A nanobody against a stress-responsive A/B barrel domain: worked questions on its interface

The target is a stress responsive A/B barrel domain from Actinomycetes; the chain shown may be one domain of a longer protein.
Target sequence: MHHHVIVFRWKPEADPEAIRKLADGLRDLAASLPGVVSYACGTDLGMRTGNDDFGISAVFESADALQTYLDHPTHRGLVSTYASLLLADKHGLQFAEENS
The binder is a nanobody (VHH) of 122 residues, numbered here straight along the chain and not by an antibody scheme.
Starting binder sequence: QVQLQESGGGSVQPGGSLTLSCAASGYTSSILVMGWFRQAPGKENEGVAAIDVGSGPTTYADSVKGRFTISRDNAKDTVYLRMNSLKPEDTAIYYCASIDSTNENLVEYDYWGQGTQVTVSS

Folding the sequences together gives this model.
Amino acid sequence: MHHHVIVFRWKPEADPEAIRKLADGLRDLAASLPGVVSYACGTDLGMRTGNDDFGISAVFESADALQTYLDHPTHRGLVSTYASLLLADKHGLQFAEENS
Amino acid sequence: QVQLQESGGGSVQPGGSLTLSCAASGYTSSILVMGWFRQAPGKENEGVAAIDVGSGPTTYADSVKGRFTISRDNAKDTVYLRMNSLKPEDTAIYYCASIDSTNENLVEYDYWGQGTQVTVSS
Repeated sequence: MHHHVIVFRWKPEADPEAIRKLADGLRDLAASLPGVVSYACGTDLGMRTGNDDFGISAVFESADALQTYLDHPTHRGLVSTYASLLLADKHGLQFAEENS
Repeated sequence: QVQLQESGGGSVQPGGSLTLSCAASGYTSSILVMGWFRQAPGKENEGVAAIDVGSGPTTYADSVKGRFTISRDNAKDTVYLRMNSLKPEDTAIYYCASIDSTNENLVEYDYWGQGTQVTVSS
């Protein structure tokens, strides 16, 4: 199993509708691709001071499935179109489960 | 390489309209996204609008939503920013920028124009 974890911090002027469109587009893309075990994204719950604003937590069957998603033109277009204006900060990593 | 050139800036009264143009040249088939940014004196660079030049989705900063429209021509080598209901706080240098399809970061703009001044004053 291969994990994809991203956190975003939005600019103060970020448009909530654009955030929703990004999230919907990413969910729709993930639903259309083979090898996606789970895909979740959403706004931080506000349970702790200092958290970022939005997260993506996804699981892929293989490194190839994960790479196909990352390189997919729809993924690239969605991120570049919406996130390039909305983000103050982005952090992320991908990791494989032990024994996967 | 891509080169970007803005035009259409100028002075206008509050409530007025302007349309900015950004002409792209060079390896324009490699452009993924084009966007408009602005910088007012003493302020940080602010994103204004962006468009996916292939499929067409657009997005806007909340402060200009409903007043500004980003669009492209049929050739996809020129984008426009139609600015309506202009306010004094819209006064800035406006920059066109593009994200290349080879950009692995996806959110940092690779190419920038020289900027065009927009002044909104009574």

Every structure here is modelled, and every change in binding is a computed prediction, not a measurement.

The site centers on a target helix running from R76 to L86, with L87 and K90 just beyond it. It offers small polar residues (S80, T81, S84), greasy ones (V79, L85, L86, L87) and two positive charges (R76, K90). Beside it lies an acidic patch: E13, D15 and E17.

In the starting model, the binder's L32 and V33 (CDR1) and I99 (CDR3) rest against the target's S80. The binder's A50 and T59 (CDR2) and framework F37 meet L85. In CDR3, the backbones of S101 and N103 hydrogen-bond to R76, L106 covers R76 and V79, V107 sits on A83, S84 and L87, and Y109 hydrogen-bonds to S84. Framework K65 forms salt bridges with D15 and E17, while the binder's E46 and D62 place negative charge near E13 and D15. The starting design is the first incumbent, the design each variant must beat.

Variant 1 makes the substitution L32N in CDR1. What happens when a greasy side chain facing S80 becomes a polar amide?
Result: L32N is predicted to be tolerated, with no real change, so the incumbent stays. L32 rested against the target's S80; N32 makes only light contact with S80 and R76. Asparagine could suit a serine, but no hydrogen bond appears in this model.

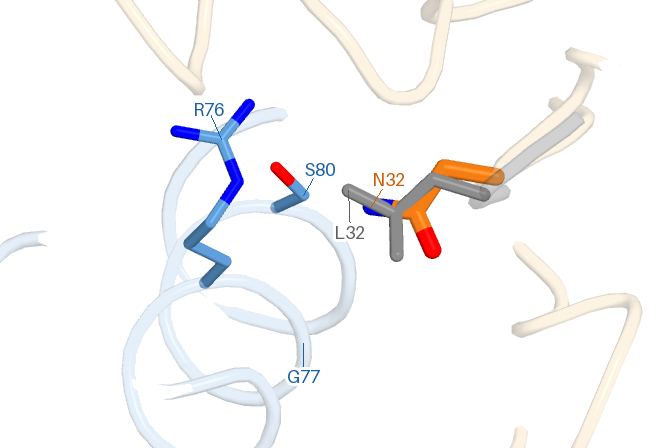
The L32N substitution, with the old side chain gray, the new one orange and the target's R76, G77 and S80 blue. The close-ups each come from a single predicted structure, whose polar contacts are dashed; the discussion ignores those that don't recur across predictions.

Variant 2 makes L106K in CDR3. Can a long, positively charged side chain replace leucine over R76 and V79?
Result: L106K is predicted to be severely damaging, and the incumbent stays. L106 covered the target's R76 and V79, but the model finds no dependable placement for the variant. A likely reason is charge: lysine brings a second positive group toward R76.

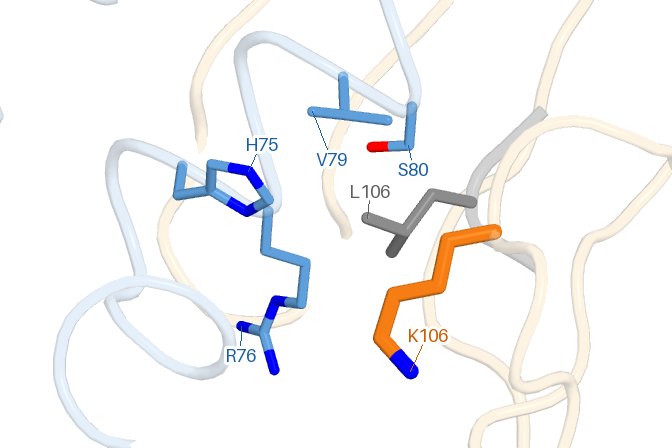
The L106K substitution near the target's H75, R76, V79 and S80.

Variant 3 makes A50T + P57S, both in CDR2. How does the site respond to a hydroxyl at each position?
Result: The modelled interaction gets far weaker, and the pair is dropped. A50 sat against the target's L85, and P57 lightly met T81 and Y82. The variant's pose is too uncertain to read new contacts. Threonine is bulkier and more polar than alanine, which may suit L85 poorly, but this pair cannot separate the two substitutions.

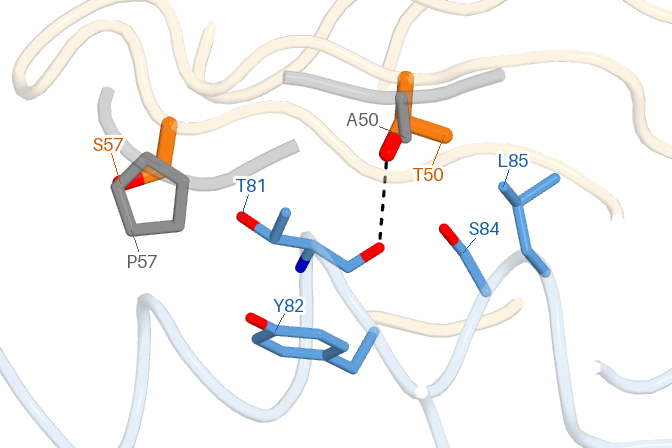
The A50T and P57S substitutions near the target's T81, Y82, S84 and L85.

Variant 4 makes T59S in CDR2 + I99G in CDR3. Does the interface hold when both side chains are trimmed?
Result: This pair is predicted to be highly damaging, so the incumbent stands. T59 touched the target's T81, Y82 and L85, and I99 rested on S80; the variant yields no trustworthy pose. Both substitutions remove apolar surface, a plausible cause, though the share of each is unknown.

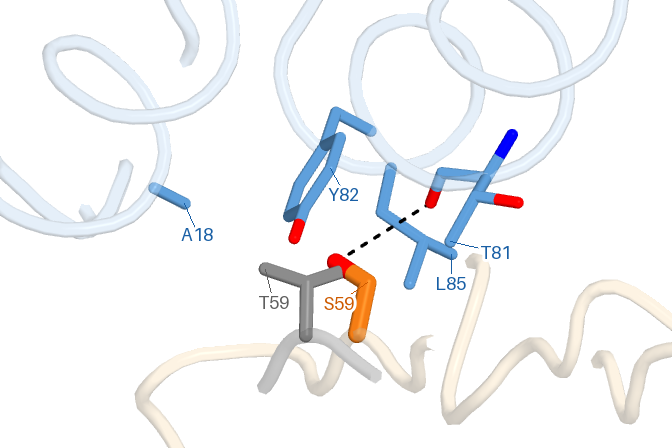
The T59S substitution near the target's A18, T81, Y82 and L85.

Variant 5 makes D52N in CDR2 + N103A + E104P in CDR3. What follows when two negative charges and one amide are replaced?
Result: The modelled interaction gets stronger, and the variant becomes the incumbent. N52 keeps D52's light contact with the target's G77 and T81. The backbone hydrogen bond from position 103 to R76 gives way to a light touch, and position 104 has no steady contact before or after. Elsewhere, N45's backbone gains a hydrogen bond to K11, while L106 loses V79, V107 loses S84 and Y109 loses its hydrogen bond to S84. These contacts do not explain the gain, and no single substitution can be credited.

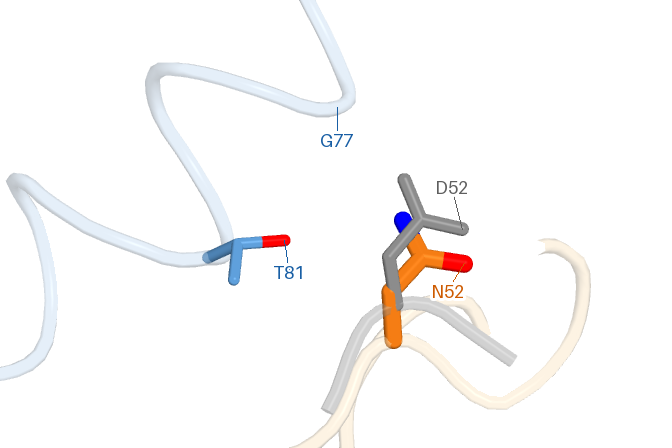
The D52N substitution near the target's G77 and T81.

Variant 6 makes N105D + V107T in CDR3. What do a new negative charge and a new hydroxyl do near K90?
Result: The pair is predicted to be advantageous, and it is carried forward. N105 had no steady partner; D105 forms a salt bridge with the target's K90. V107 lay against L87 and K90; T107 keeps L87 and hydrogen-bonds to K90. Opposite charges attract, so D105 probably helps, but the two substitutions are not tested apart.

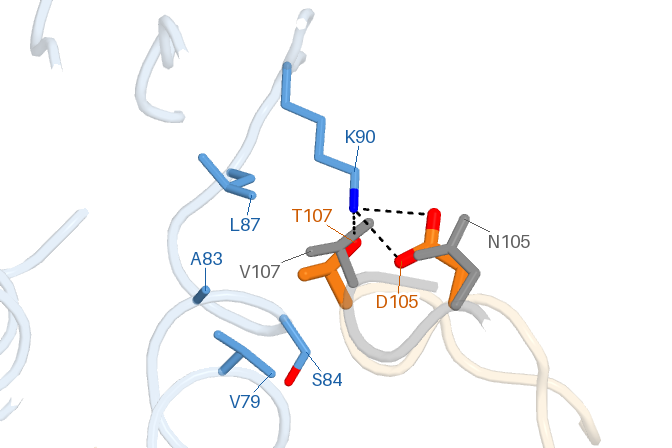
The V107T and N105D substitutions near the target's V79, A83, S84, L87 and K90.

Variant 7 returns to L32N, now on an incumbent with a changed CDR3. Does the altered background matter?
Result: Here L32N strengthens the modelled interaction, and this variant is the new incumbent. L32 rested on the target's S80; N32 now hydrogen-bonds to it, a polar match that plausibly helps. The backbones of A103 and P104 also gain hydrogen bonds to R76, and that of L106 gains one to S84. In exchange, T59 loses contact with Y82 and T107 with L87. The same substitution made no real difference in the starting design, so its value depends on its surroundings.

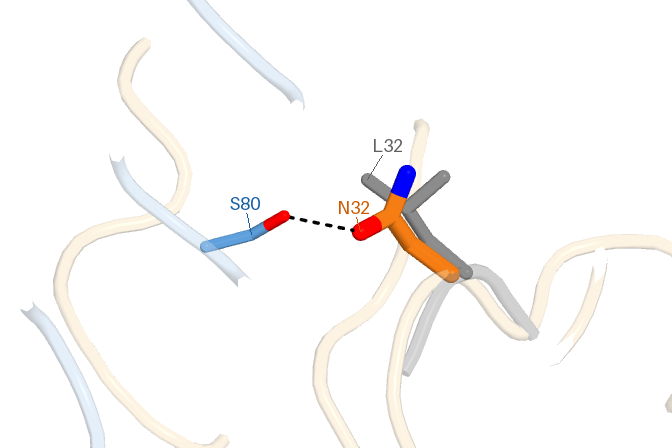
The L32N substitution near the target's S80.

Variant 8 makes T58S + T59R in CDR2. Is there room for a long, charged side chain at 59?
Result: The pair is predicted to be severely damaging, and the incumbent remains. T58 lightly met the target's Y82, and T59 made light contacts with A18, T81, Y82, L85 and L86. No reliable pose emerges for the variant. Arginine's size and charge look ill suited to the leucines, although T58S changed at the same time.

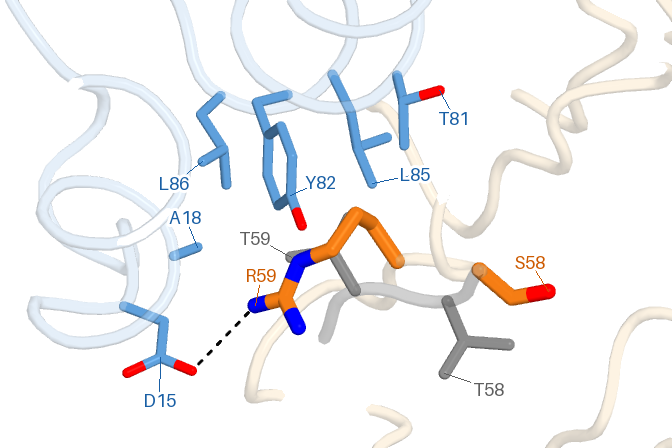
The T59R and T58S substitutions near the target's D15, A18, T81, Y82, L85 and L86.

Variant 9 makes N32M in CDR1 + L106V + Y109W in CDR3. How do three apolar or aromatic replacements balance out?
Result: The modelled interaction is essentially unchanged, so the incumbent keeps its place. M32 loses N32's hydrogen bond to the target's S80, keeping light contacts there and with R76 and G77. V106 still covers R76 and S80, adds V79 and retains its backbone hydrogen bond to S84. W109 stays on S84, reaches L85, and its side chain hydrogen-bonds to S84's backbone. T107 gains L87 but loses its backbone hydrogen bond to S84, and P104 loses its own to R76. Gains and losses may roughly cancel.

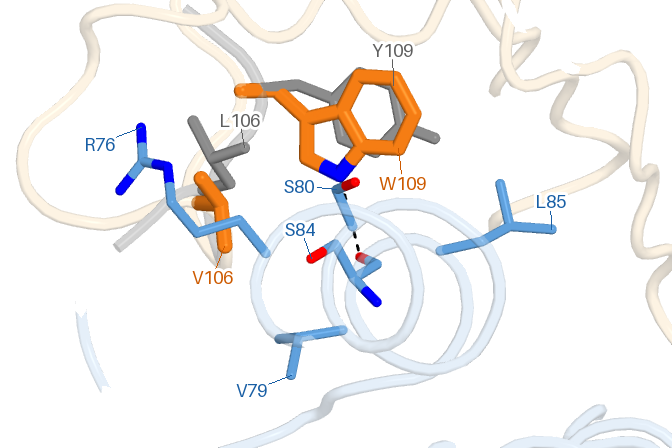
The L106V and Y109W substitutions near the target's R76, V79, S80, S84 and L85.

Variant 10 makes V33A in CDR1 + T107G + Y109W in CDR3. Does the interface survive two smaller residues beside a larger one?
Result: It is predicted to be heavily damaging, and is not kept. V33 rested on the target's S80, T107 lay on K90 with its backbone hydrogen-bonded to S84, and Y109 sat on S84. The model gives no firm pose to replace these. Y109W was tolerated in variant 9's company, so lost side-chain bulk at 33 or 107 is a reasonable suspect, but not an isolated one.

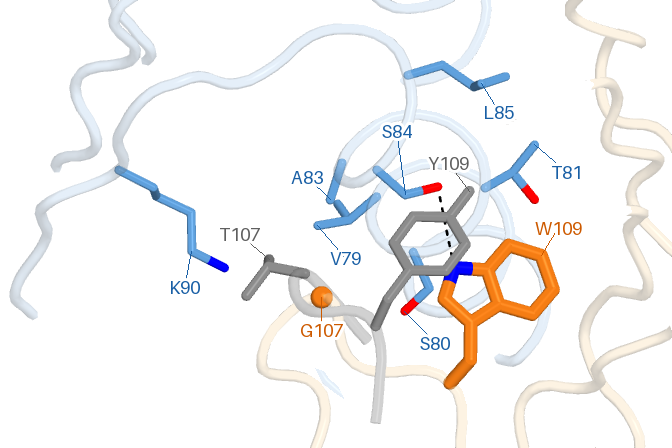
The T107G and Y109W substitutions near the target's V79, S80, T81, A83, S84, L85 and K90.

Variant 11 makes P57M in CDR2 + S101Y in CDR3. Do two larger side chains add useful contact?
Result: The modelled interaction gets weaker, and the incumbent stays. M57 presses more fully on the target's T81 and Y82 than P57 did, and position 101 keeps its backbone hydrogen bond to R76. T59 also gains Y82, and T107 gains L87. However, the backbones of A103 and P104 lose their hydrogen bonds to R76, and L106's loses its bond to S84. Those losses may outweigh the added surface; which substitution causes them is unclear.

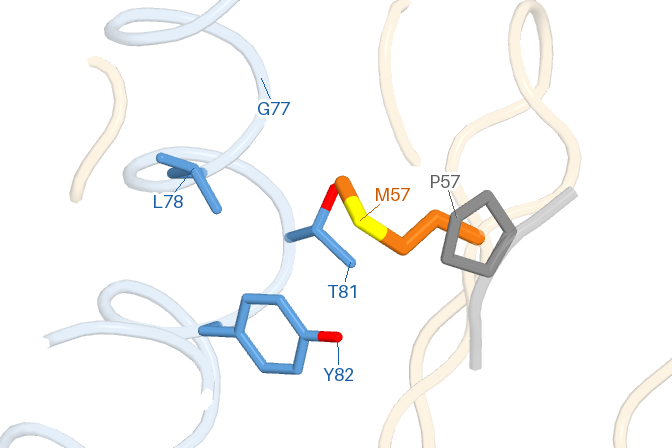
The P57M substitution near the target's G77, L78, T81 and Y82.

Variant 12 makes N32A in CDR1 + T58M in CDR2. What if the amide goes and a longer apolar chain arrives nearby in the sequence of CDR2?
Result: The pair is predicted to be damaging, though not drastically, and the incumbent holds. N32 hydrogen-bonded to the target's S80; A32 has no steady contact. M58 touches Y82 as lightly as T58 did, and T107 gains L87. Losing the polar partner for S80 fits the decline, but T58M cannot be cleared.

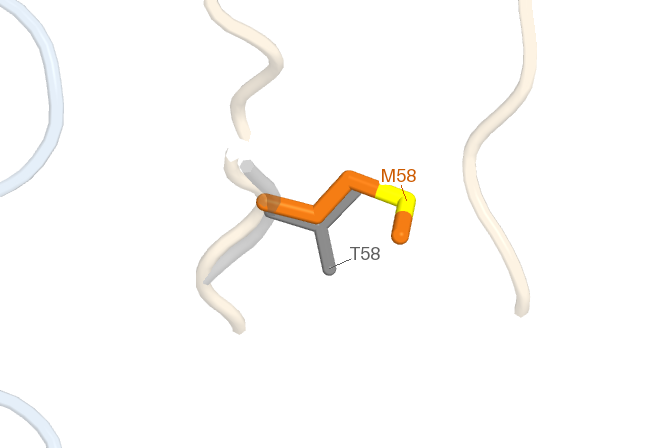
The T58M substitution, with no target residue close enough to be drawn.

Variant 13 makes T59A in CDR2 + T102S + Y109E in CDR3. Can the site accept a smaller residue at 59 and a negative charge at 109?
Result: The modelled interaction becomes far weaker, and the incumbent is retained. T59 lightly met the target's A18, T81, Y82, L85 and L86, T102 brushed R76, and Y109 lay on S84. The variant has no settled pose. Glutamate lacks tyrosine's aromatic ring, a possible cause among three simultaneous changes.

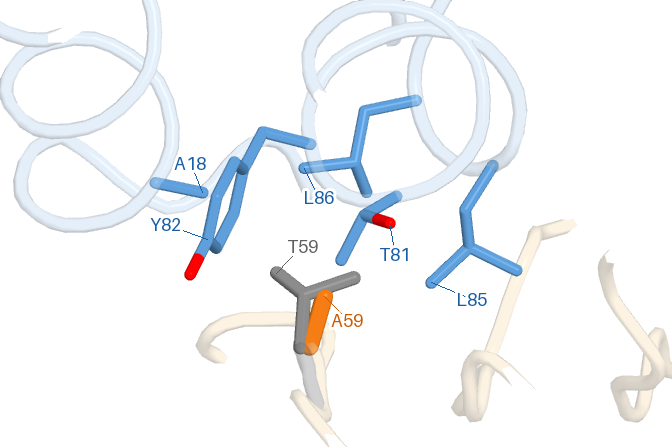
The T59A substitution, laid onto the earlier design's pose, near the target's A18, T81, Y82, L85 and L86.

Variant 14 makes S101P + L106I + Y109S, all in CDR3. How much reshaping does this loop allow?
Result: This trio is predicted to be severely damaging, leaving the incumbent in place. The backbone of S101 hydrogen-bonded to the target's R76; L106 covered R76 and S80 and hydrogen-bonded through its backbone to S84; Y109 rested on S84. None of this can be confirmed in the variant's uncertain model. Serine is much smaller than tyrosine, which may contribute, but the trio does not assign blame.

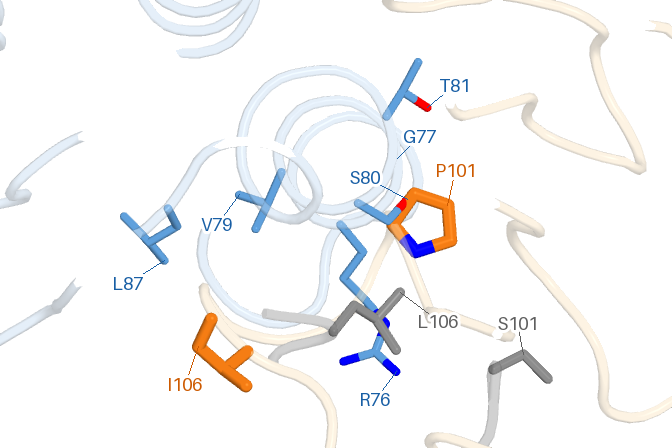
The L106I and S101P substitutions, laid onto the earlier design's pose, near the target's R76, G77, V79, S80, T81 and L87.

Variant 15 makes V33H in CDR1. Can a larger, polar ring take valine's place against S80?
Result: V33H is predicted to be strongly damaging, and the incumbent is unchanged. V33 rested on the target's S80; with H33, no pose can be trusted. As the only substitution, it carries the whole effect. Histidine's greater size and polarity probably suit this spot poorly.

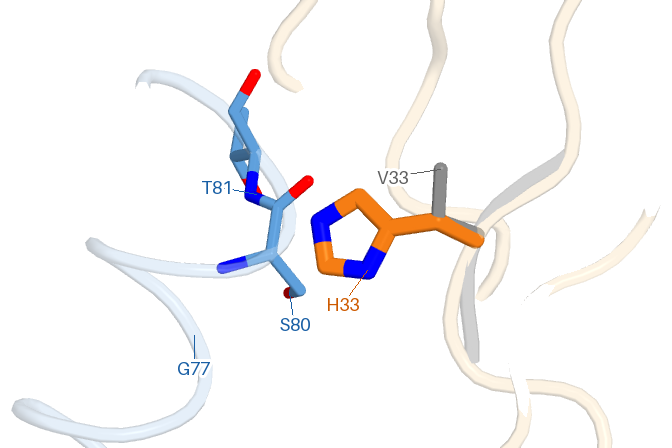
The V33H substitution, laid onto the earlier design's pose, near the target's G77, S80 and T81.

Variant 16 makes T59Y in CDR2 + D105E in CDR3. Do a large aromatic at 59 and a longer acid at 105 fit?
Result: The modelled interaction gets much weaker, and neither substitution is kept. T59 had light contacts with the target's A18, T81, Y82, L85 and L86, and D105 had a salt bridge with K90. The variant's pose is unreliable. Glutamate keeps the negative charge, so tyrosine's bulk is the likelier problem, though this is not isolated.

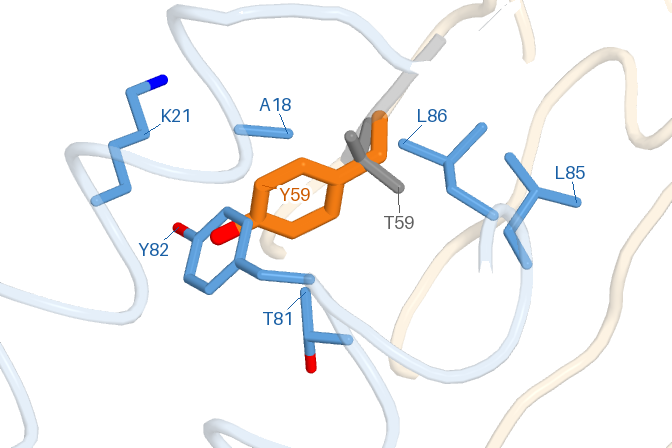
The T59Y substitution, laid onto the earlier design's pose, near the target's A18, K21, T81, Y82, L85 and L86.

Variant 17 makes P57R in CDR2 + S101V in CDR3. What do a charged residue and a branched apolar one do here?
Result: They are predicted to be highly damaging together, and the incumbent stays. P57 lightly touched the target's T81 and Y82, and S101's backbone hydrogen-bonded to R76. No convincing pose shows what replaces them, so the contacts do not reveal which substitution matters more.

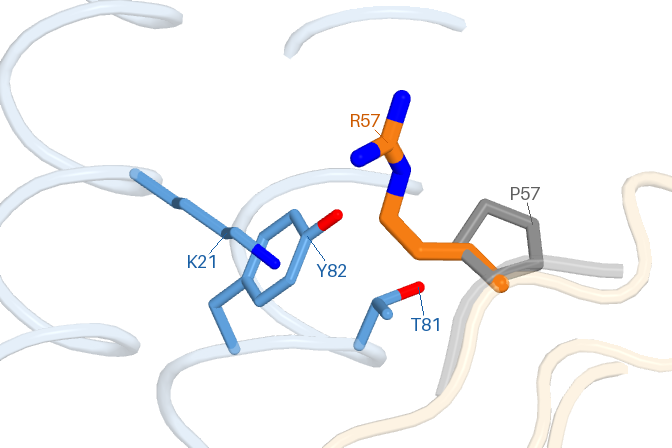
The P57R substitution, laid onto the earlier design's pose, near the target's K21, T81 and Y82.

Variant 18 makes A50S in CDR2. Does one added hydroxyl help or hinder beside L85?
Result: A50S is predicted to be severely damaging, and it is rejected. A50 sat against the target's L85; the side chain of S50 instead hydrogen-bonds to the backbone of T81. T107 gains L87, but the backbones of L106 and T107 both lose hydrogen bonds to S84. A polar group facing a leucine is a plausible cost, one the new hydrogen bond does not repay.

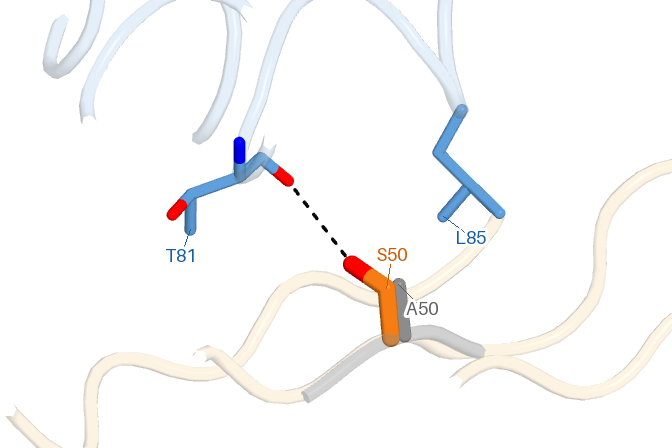
The A50S substitution near the target's T81 and L85.

Variant 19 makes A103K in CDR3. Does a long positive side chain matter where the backbone holds R76?
Result: A103K is predicted to be tolerated, with no meaningful change, so the incumbent remains. Position 103 keeps its backbone hydrogen bond to the target's R76. T59 gains Y82, and T107 gains V79 and L87, without a predicted benefit. The side chain probably matters little because the backbone makes the contact.

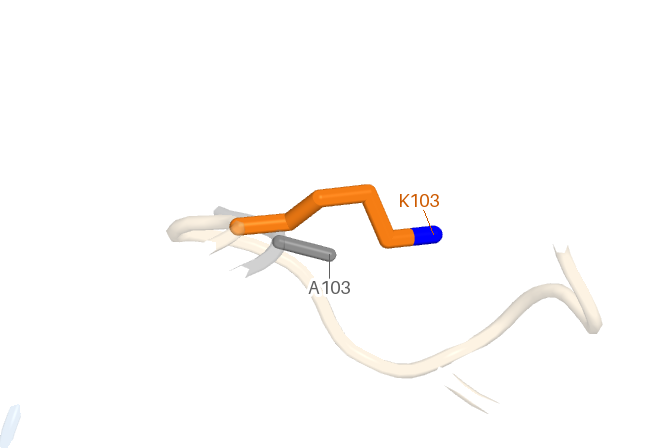
The A103K substitution, with no target residue close enough to be drawn.

The best design overall is therefore variant 7, which carries L32N + D52N + N103A + E104P + N105D + V107T. Its predicted binding is far stronger than that of the starting design, and its modelled interface is confident.
Final binder sequence: QVQLQESGGGSVQPGGSLTLSCAASGYTSSINVMGWFRQAPGKENEGVAAINVGSGPTTYADSVKGRFTISRDNAKDTVYLRMNSLKPEDTAIYYCASIDSTAPDLTEYDYWGQGTQVTVSS

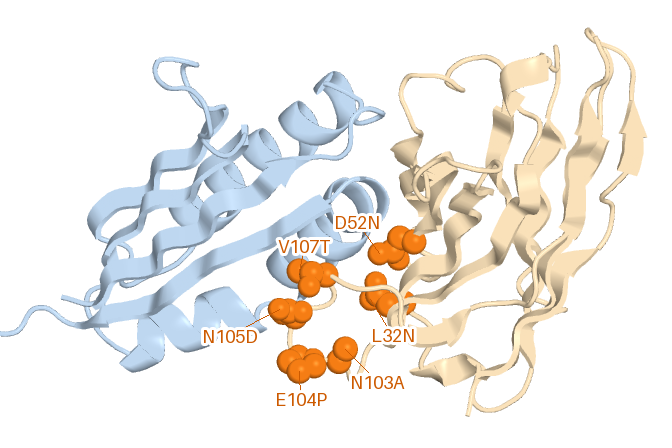
The whole final complex, with the target pale blue, the binder pale orange and the side chains that differ from the start as orange spheres.

What does this target want from a binder? The predictions favor small or medium apolar side chains against the helix. At 50, alanine beside L85 is best left alone: serine by itself is severely damaging, and threonine fails in a pair. At 33, valine is favored over S80, since histidine alone fails and alanine fails in company. At 59, threonine looks closely fitted: serine, alanine, arginine and tyrosine all fail, though always alongside other substitutions.

At 32, asparagine can pair with S80, but its benefit appears only with the altered CDR3. At 106, the predictions favor an apolar residue and warn against lysine near R76; valine is tolerated in one combination, while isoleucine's failure is confounded. At 109, keep a large aromatic: tryptophan is tolerated once, and the combinations with glutamate or serine fail.

An acid at 105 is a promising partner for K90, and threonine at 107 arrived with it, so their shares are unknown. At 101 and 103, the backbone supplies the hydrogen bond to R76. Lysine is tolerated at 103, but every combination that changes S101 does worse. Finally, K65 suits the acidic D15, while E46 and D62 leave negative charge near E13 and D15, a feature no variant tests.